Substitutions in a minibinder against a Chloroflexota DUF3800 protein

The target is a DUF3800 domain-containing protein from Chloroflexota.

Target sequence: MTLPYHFAFGDEAGDTGLKFDRGSSTSFVSAVLLTNDPDNLRAYVCDFRRSLSLRDTGELSFHRTPDRNRITFLQGLAHLNLGAYALIVDKQTLLPELRGLEKLAFYTTFFTALLLRLIPDELEQSTVILDEFGNKDTTIMALRQHLKRAYGGHIRPFVRRLTARRSRSEPALQAADMVAGAVFRYVTQGDARFYEIIEPHTRLWKWTGNEKPPG

Starting binder sequence: MRRLSPDEDRAFQAFRQALMLSDDDPPSALASLARRYSGGDEDIQEVFLDALDEFLARRARRRR

Predicted complex (target, then binder):
């Protein structure tokens, strides 16, 4: 893939907890859905929701979508000109300095790690839109600090816009949720039914525990 | 780099003044000011956040 994208819609799957015997997931996934035609992606999501005859204001999410509808959505998504990249973090093998991160620091560390993998080769002069996580302003400032450190004190021109939106107000984030969920189901349960549909458009990166965190 | 209209520039100067009056505030509170003073225009907000980044860098150097 040599053509860069200019728009990224990001979401995460799994929690940041380390209490595996008390319900914490063993993996954390940060994921972005990449496109150069965000309005087409938005229209697809809206049309898909309409095709389900949804009358309430419920947003599309992997967790709450029946398997049959997950498959149909992802099949249609796979026909769009888009890409996906996900970072998979095995929490059981984390280095000590990462093991102690508070929730927000954990999230921003691994989302930054994903973005740095992509910028500038896959994602350039980019508008990056993330689902809200914790306090929106705190999260965005933490991400900016990480990116600035990585790029010599500036996020321009590498990132043109970095913002958070509520997924019910941004249909493209609902698609990112579906992708993150598909990857999460695959890596935590071995259930590839959903991931395999989008696999030709997707790159997965595993955090191996021997890498230093970005910034 | 986006040029600011005269109204946007006035908002920017007001934002910068608000930063000076809020020197003790945490970065998230100052980012909230950038969002409010930019009037919901995300491109303008990026300009204000760039200025905030410089303000915070200077603040950090003063507090060492």
């Amino acid at each position: 893939m040599t053509l860069p994208y200019h728009f990224a819609f990001g979401d995460e799957a799994g929690d940041t907890g380390l209490k595996f015997d008390r319900g914490s997931s063993t993996s954390f996934v940060s994921a972005v859905l990449l496109t150069n035609d965000p309005d087409n992606l938005r229209a697809y999501v809206c049309d898909f929701r309409r095709s389900l005859s949804l009358r309430d204001t419920g947003e599309l999410s992997f967790h709450r979508t029946p398997d049959r509808n997950r498959i149909t959505f992802l099949q249609g998504l796979a026909h769009l000109n888009l890409g996906a990249y996900a970072l998979i973090v095995d929490k059981q093998t984390l280095l000590p300095e990462l093991r102690g991160l508070e929730k927000l620091a954990f999230y921003t560390t691994f989302f930054t790690a994903l973005l740095l993998r992509l910028i500038p080769d896959e994602l350039e002069q980019s508008t990056v839109i993330l689902d809200e996580f914790g306090n929106k302003d705190t999260t965005i400032m933490a991400l900016r600090q990480h990116l600035k450190r990585a790029y010599g004190g500036h996020i321009r021109p590498f990132v043109r816009r970095l913002t958070a939106r509520r997924s019910r107000s941004e249909p493209a984030l609902q698609a990112a949720d579906m992708v993150a969920g598909a990857v999460f189901r695959y890596v935590t349960q071995g259930d590839a039914r959903f991931y395999e549909i989008i696999e030709p458009h997707t790159r997965l990166w595993k955090w191996t525990g021997n890498e230093k965190p970005p910034g | 780099m986006r040029r600011l209209s005269p109204d946007e520039d006035r908002a920017f100067q007001a934002f910068r003044q608000a930063l000076m009056l809020s020197d003790d505030d945490p970065p998230s509170a100052l980012a909230s000011l950038a969002r409010r003073y930019s009037g919901g225009d995300e491109d303008i907000q990026e300009v204000f956040l760039d200025a905030l980044d410089e303000f915070l860098a200077r603040r950090a150097r003063r507090r060492r």

All structures and binding effects described here are computed predictions, not laboratory measurements.

The first variant, D50Y, underperforms the starting design in silico. In the binder's third helix, D50 forms salt bridges with target R144 and R156. Tyrosine replaces that negative charge with a bulky neutral ring, and the variant cannot be placed confidently on the target.

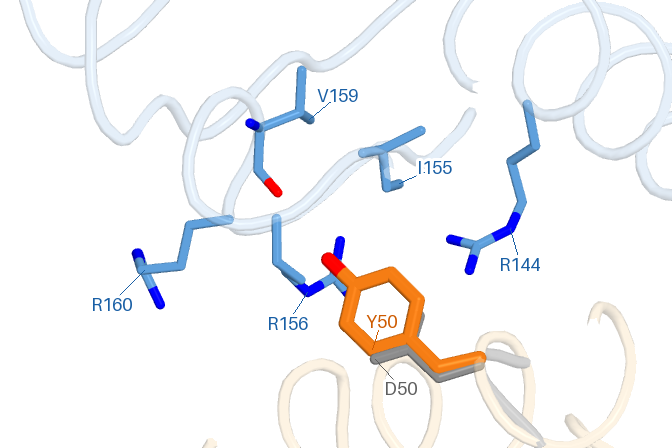
D50Y laid onto the parent's pose near target R144 and R156, with the old side chain gray, the new one orange and target residues blue. Dashes in these pictures mark polar contacts in a single prediction; the text follows the consensus of the predictions, so the two can differ.

D43Q gives a predicted loss. Binder D43, earlier in the same helix, pairs with target R160 and R161. Glutamine can hydrogen bond but has no charge to offer these arginines, which may explain why no reliable complex emerges.

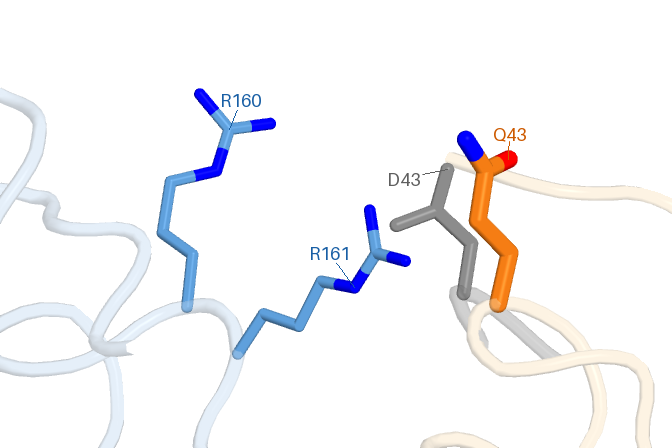
D43Q beside target R160 and R161.

R16L+A31G comes out behind in the prediction. Binder R16, in the first helix, has no steady target contact, while A31, in the second, rests against target D137 and M141. The variant's position is uncertain, and neither substitution can be singled out as the cause.

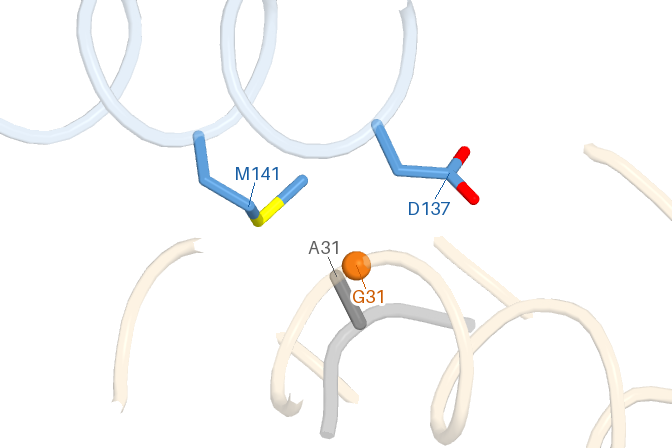
A31G beside target D137 and M141.

R35K+L49E underperforms in silico. Binder R35, in the second helix, forms a salt bridge with target D137 and lies against the like-charged K136; binder L49, in the third, packs against target R144. Lysine keeps the positive charge and glutamate could in principle pair with R144, yet no dependable binding geometry results. Either substitution may be responsible.

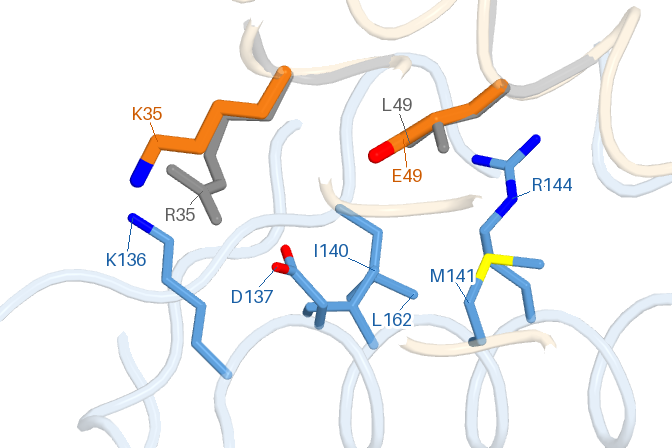
R35K+L49E laid onto the parent's pose near target K136, D137 and R144.

A predicted loss also follows from L49W+L56Y. Binder L49 meets target R144, and L56, farther along the third helix, only grazes target M141. Larger aromatic side chains might crowd this surface, but the modelled complex is too uncertain to show that or to separate their effects.

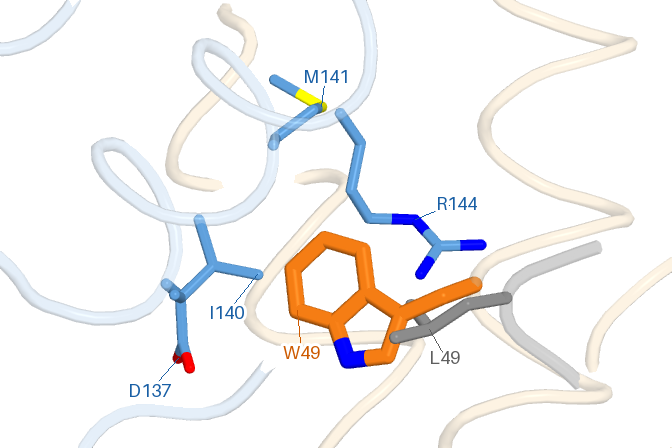
L49W near target D137, I140, M141 and R144.

E46W comes out behind in the prediction, with no trustworthy placement on the target. Binder E46, in the third helix, forms salt bridges with target R144 and R156 and packs against R156 and R161. It also hydrogen bonds to the target's L162 backbone and makes a backbone hydrogen bond with R156. A large neutral ring probably cannot sustain this polar network.

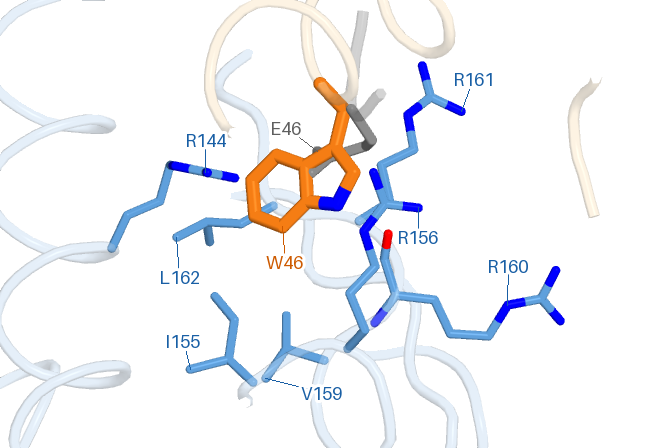
E46W among target R144, R156, R160, R161 and L162.

D43E leaves predicted binding essentially unchanged. Glutamate retains the salt bridges to target R160 and R161, suggesting that a longer side chain is tolerated in this parent if it stays acidic. The starting design remains the parent.

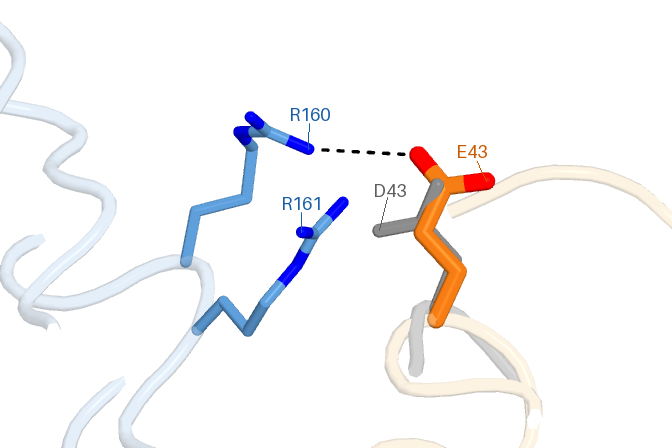
D43E beside target R160 and R161.

D50E underperforms in silico. The charge that pairs with target R144 and R156 is preserved, yet the complex is no longer modelled with confidence. Position 50 thus appears sensitive to side-chain length as well as charge.

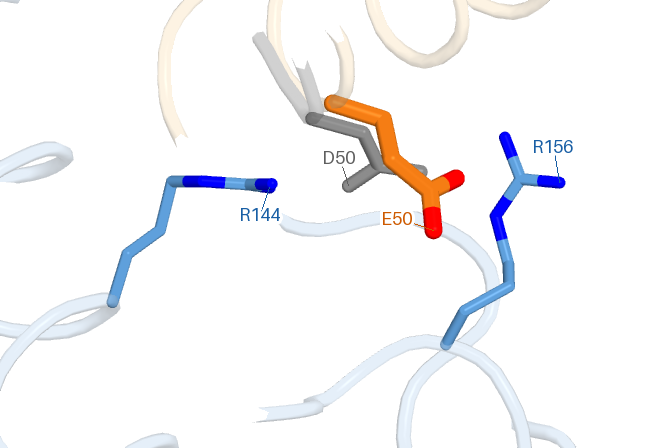
D50E beside target R144 and R156.

D43P+D50A produces a predicted loss and no well-defined complex. It removes the binder carboxylates that engage target R160 and R161 and target R144 and R156, respectively. Proline may also distort the third helix, so the loss has several possible sources.

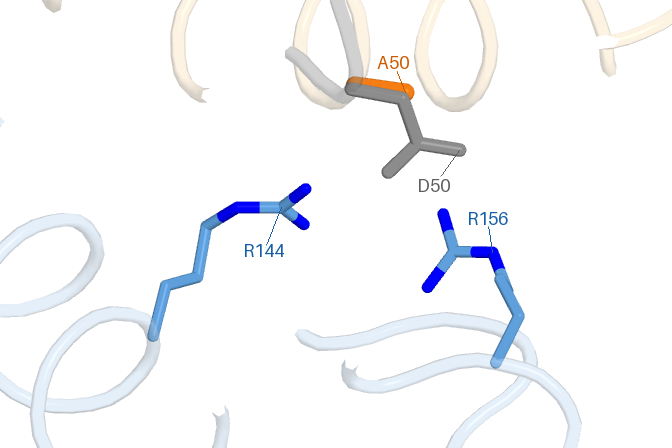
D50A laid onto the parent's pose beside target R144 and R156.

M1L+S28G brings a large predicted gain and becomes the parent. At the binder's N terminus, M1 has no steady target contact, whereas L1 packs against target R156. In the second helix, binder S28 packs against and hydrogen bonds to target T138, while G28 only brushes D137 and T138. The new leucine contact may help, as may the room left by glycine, but their contributions are not separated.

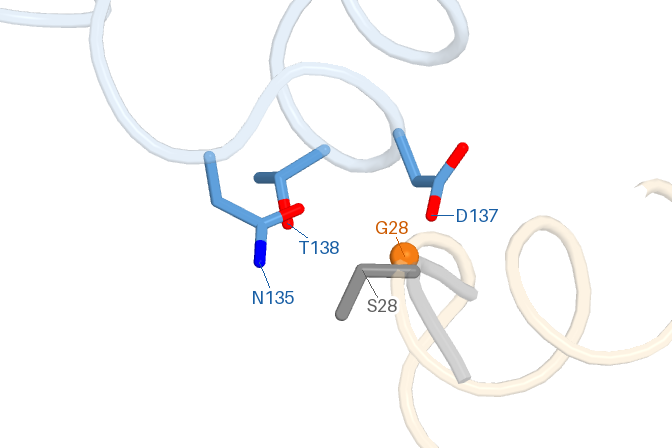
S28G near target N135, D137 and T138.

S32H+D50Y falls far behind the new parent in the prediction. In the binder's second helix, H32 packs against and hydrogen bonds to target D137, which S32 scarcely reaches. However, Y50 makes only glancing contact with target R144 and R156 in place of the aspartate's salt bridges. Binder E46 also loses its salt bridge to R156 and its hydrogen bond to the L162 backbone. D50Y is the likelier cause, given its earlier loss alone; the effect of S32H by itself is unknown.

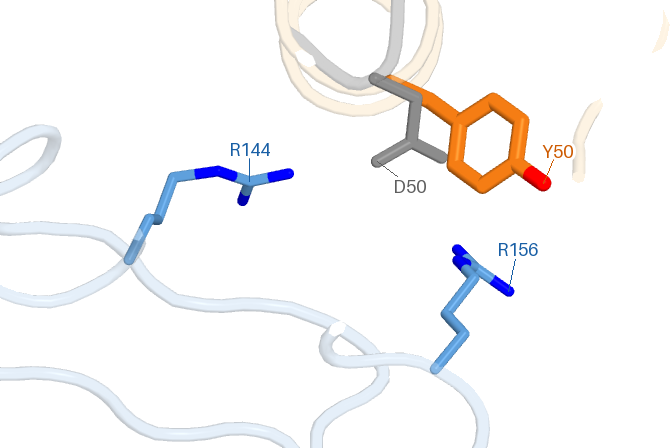
D50Y beside target R144 and R156.

A57D outperforms the parent in silico and is carried forward. Binder A57, late in the third helix, has no steady target contact, whereas D57 forms a salt bridge with target K148. The gain plausibly comes from extending the helix's acidic face to another basic residue.

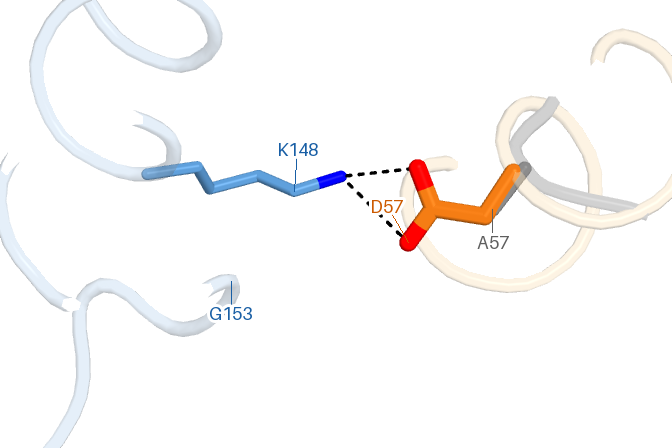
A57D near target K148 and G153.

S5N+R64Q makes no appreciable difference in the prediction and is not retained. These positions lie in the binder's terminal loops, with no steady target contact before or after substitution. Packing between binder P27 and target M141 disappears, at no evident cost.

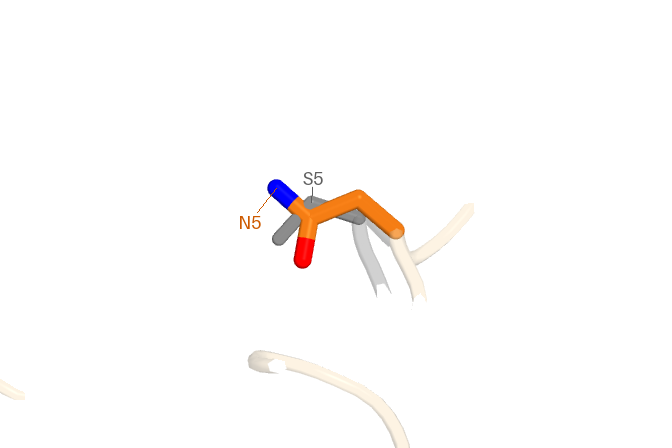
S5N, with no target residue close enough to be drawn.

L21A performs on a par with the parent in silico. Neither leucine nor alanine at this position in the binder's first helix contacts the target steadily, consistent with the neutral result. The parent is unchanged.

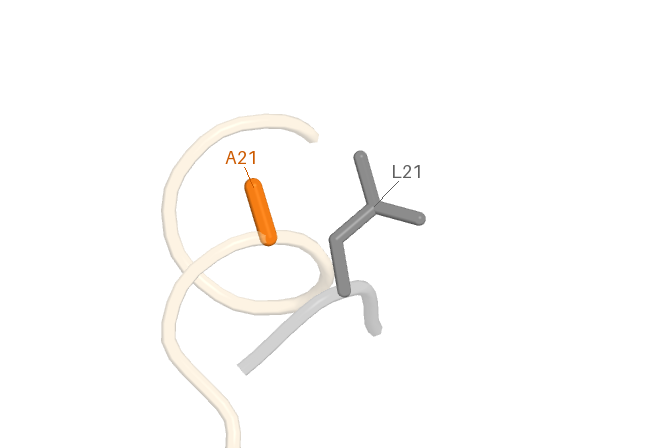
L21A, with no target residue close enough to be drawn.

L21A+A31G comes out ahead in the prediction, and both substitutions enter the parent. Binder position 21 still has no steady target contact, while G31 only skims target D137 and M141, against which alanine packs. Because L21A alone is neutral, the gain points to A31G, at least in this combination. The reduced contact does not explain it. A31G also appears in the earlier loss with R16L, so its value may depend on the surrounding sequence.

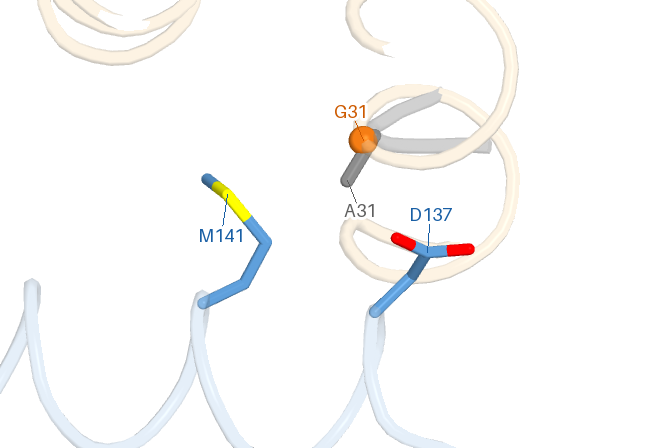
A31G beside target D137 and M141.

D43E, applied to this parent, gives a predicted loss. Binder E43 keeps the salt bridge to target R161 but not to R160, and binder E46 loses its packing and backbone hydrogen bond with target R156. The same substitution is neutral in the starting design, suggesting that the present interface has less room for the longer side chain.

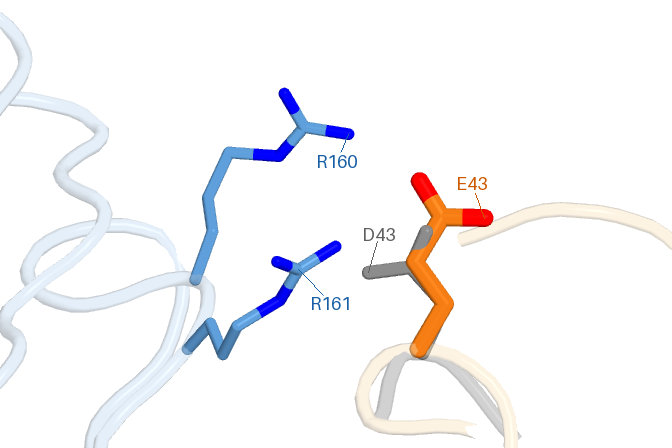
D43E beside target R160 and R161.

E46I+D50E underperforms by a wide margin in silico and yields no credible placement. Isoleucine cannot reproduce the salt bridges of binder E46 to target R144 and R156, or its hydrogen bond to the L162 backbone. D50E lengthens the neighbouring acid and is unfavorable alone in the starting design. Both probably contribute, in unknown proportions.

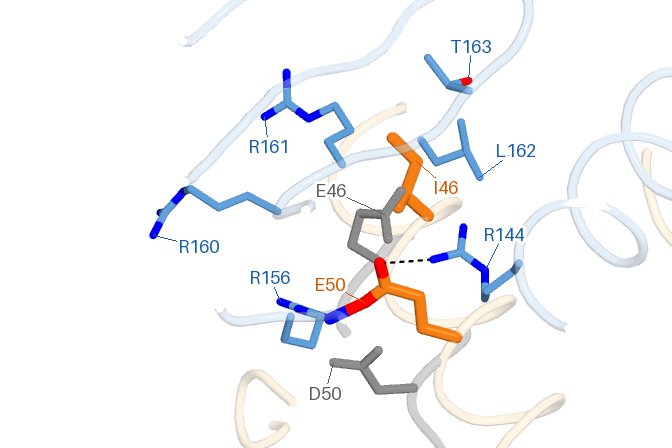
E46I+D50E among target R144, R156, R160, R161, L162 and T163.

The best design overall carries M1L+L21A+S28G+A31G+A57D. It comes out far ahead of the starting design in the prediction, and its interface is modelled with confidence.

Final binder sequence: LRRLSPDEDRAFQAFRQALMASDDDPPGALGSLARRYSGGDEDIQEVFLDALDEFLDRRARRRR

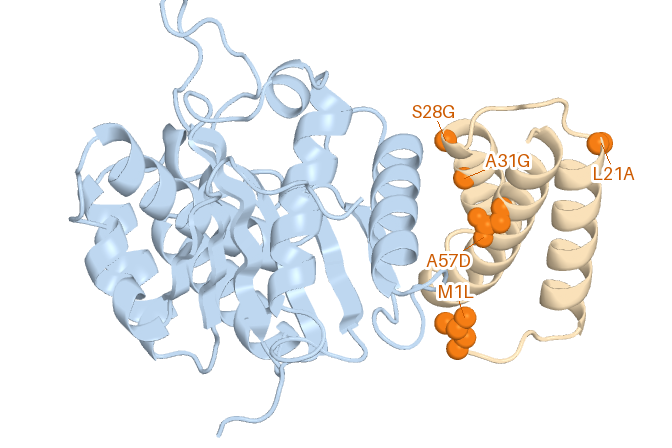
The final complex, with the target pale blue, the binder pale orange and side chains that differ from the start shown as orange spheres.

For this target, the predictions favor a helix with an acidic face laid along an arginine-rich surface. At its centre, binder E46 and D50 engage target R144 and R156, with E46 also reaching the L162 backbone. Aspartate is the safest choice at binder position 43, opposite target R160 and R161. Binder E42 pairs with target R161 and R165, and binder D53 with target R144, although neither is varied here. An aspartate at binder position 57 adds a favorable salt bridge to target K148.

Around these charges, the best design places leucines at binder positions 1, 49 and 52 against target R156, R144 and M141, respectively, while binder S32 and R35 meet target D137. It has glycine at binder positions 28 and 31, though each is supported only in combination with another substitution. The predictions argue against removing the charge at binder positions 43, 46 or 50, and against lengthening D50 or, in the improved design, D43. They also suggest caution in replacing L49, since its acidic and aromatic replacements both occur in variants that underperform.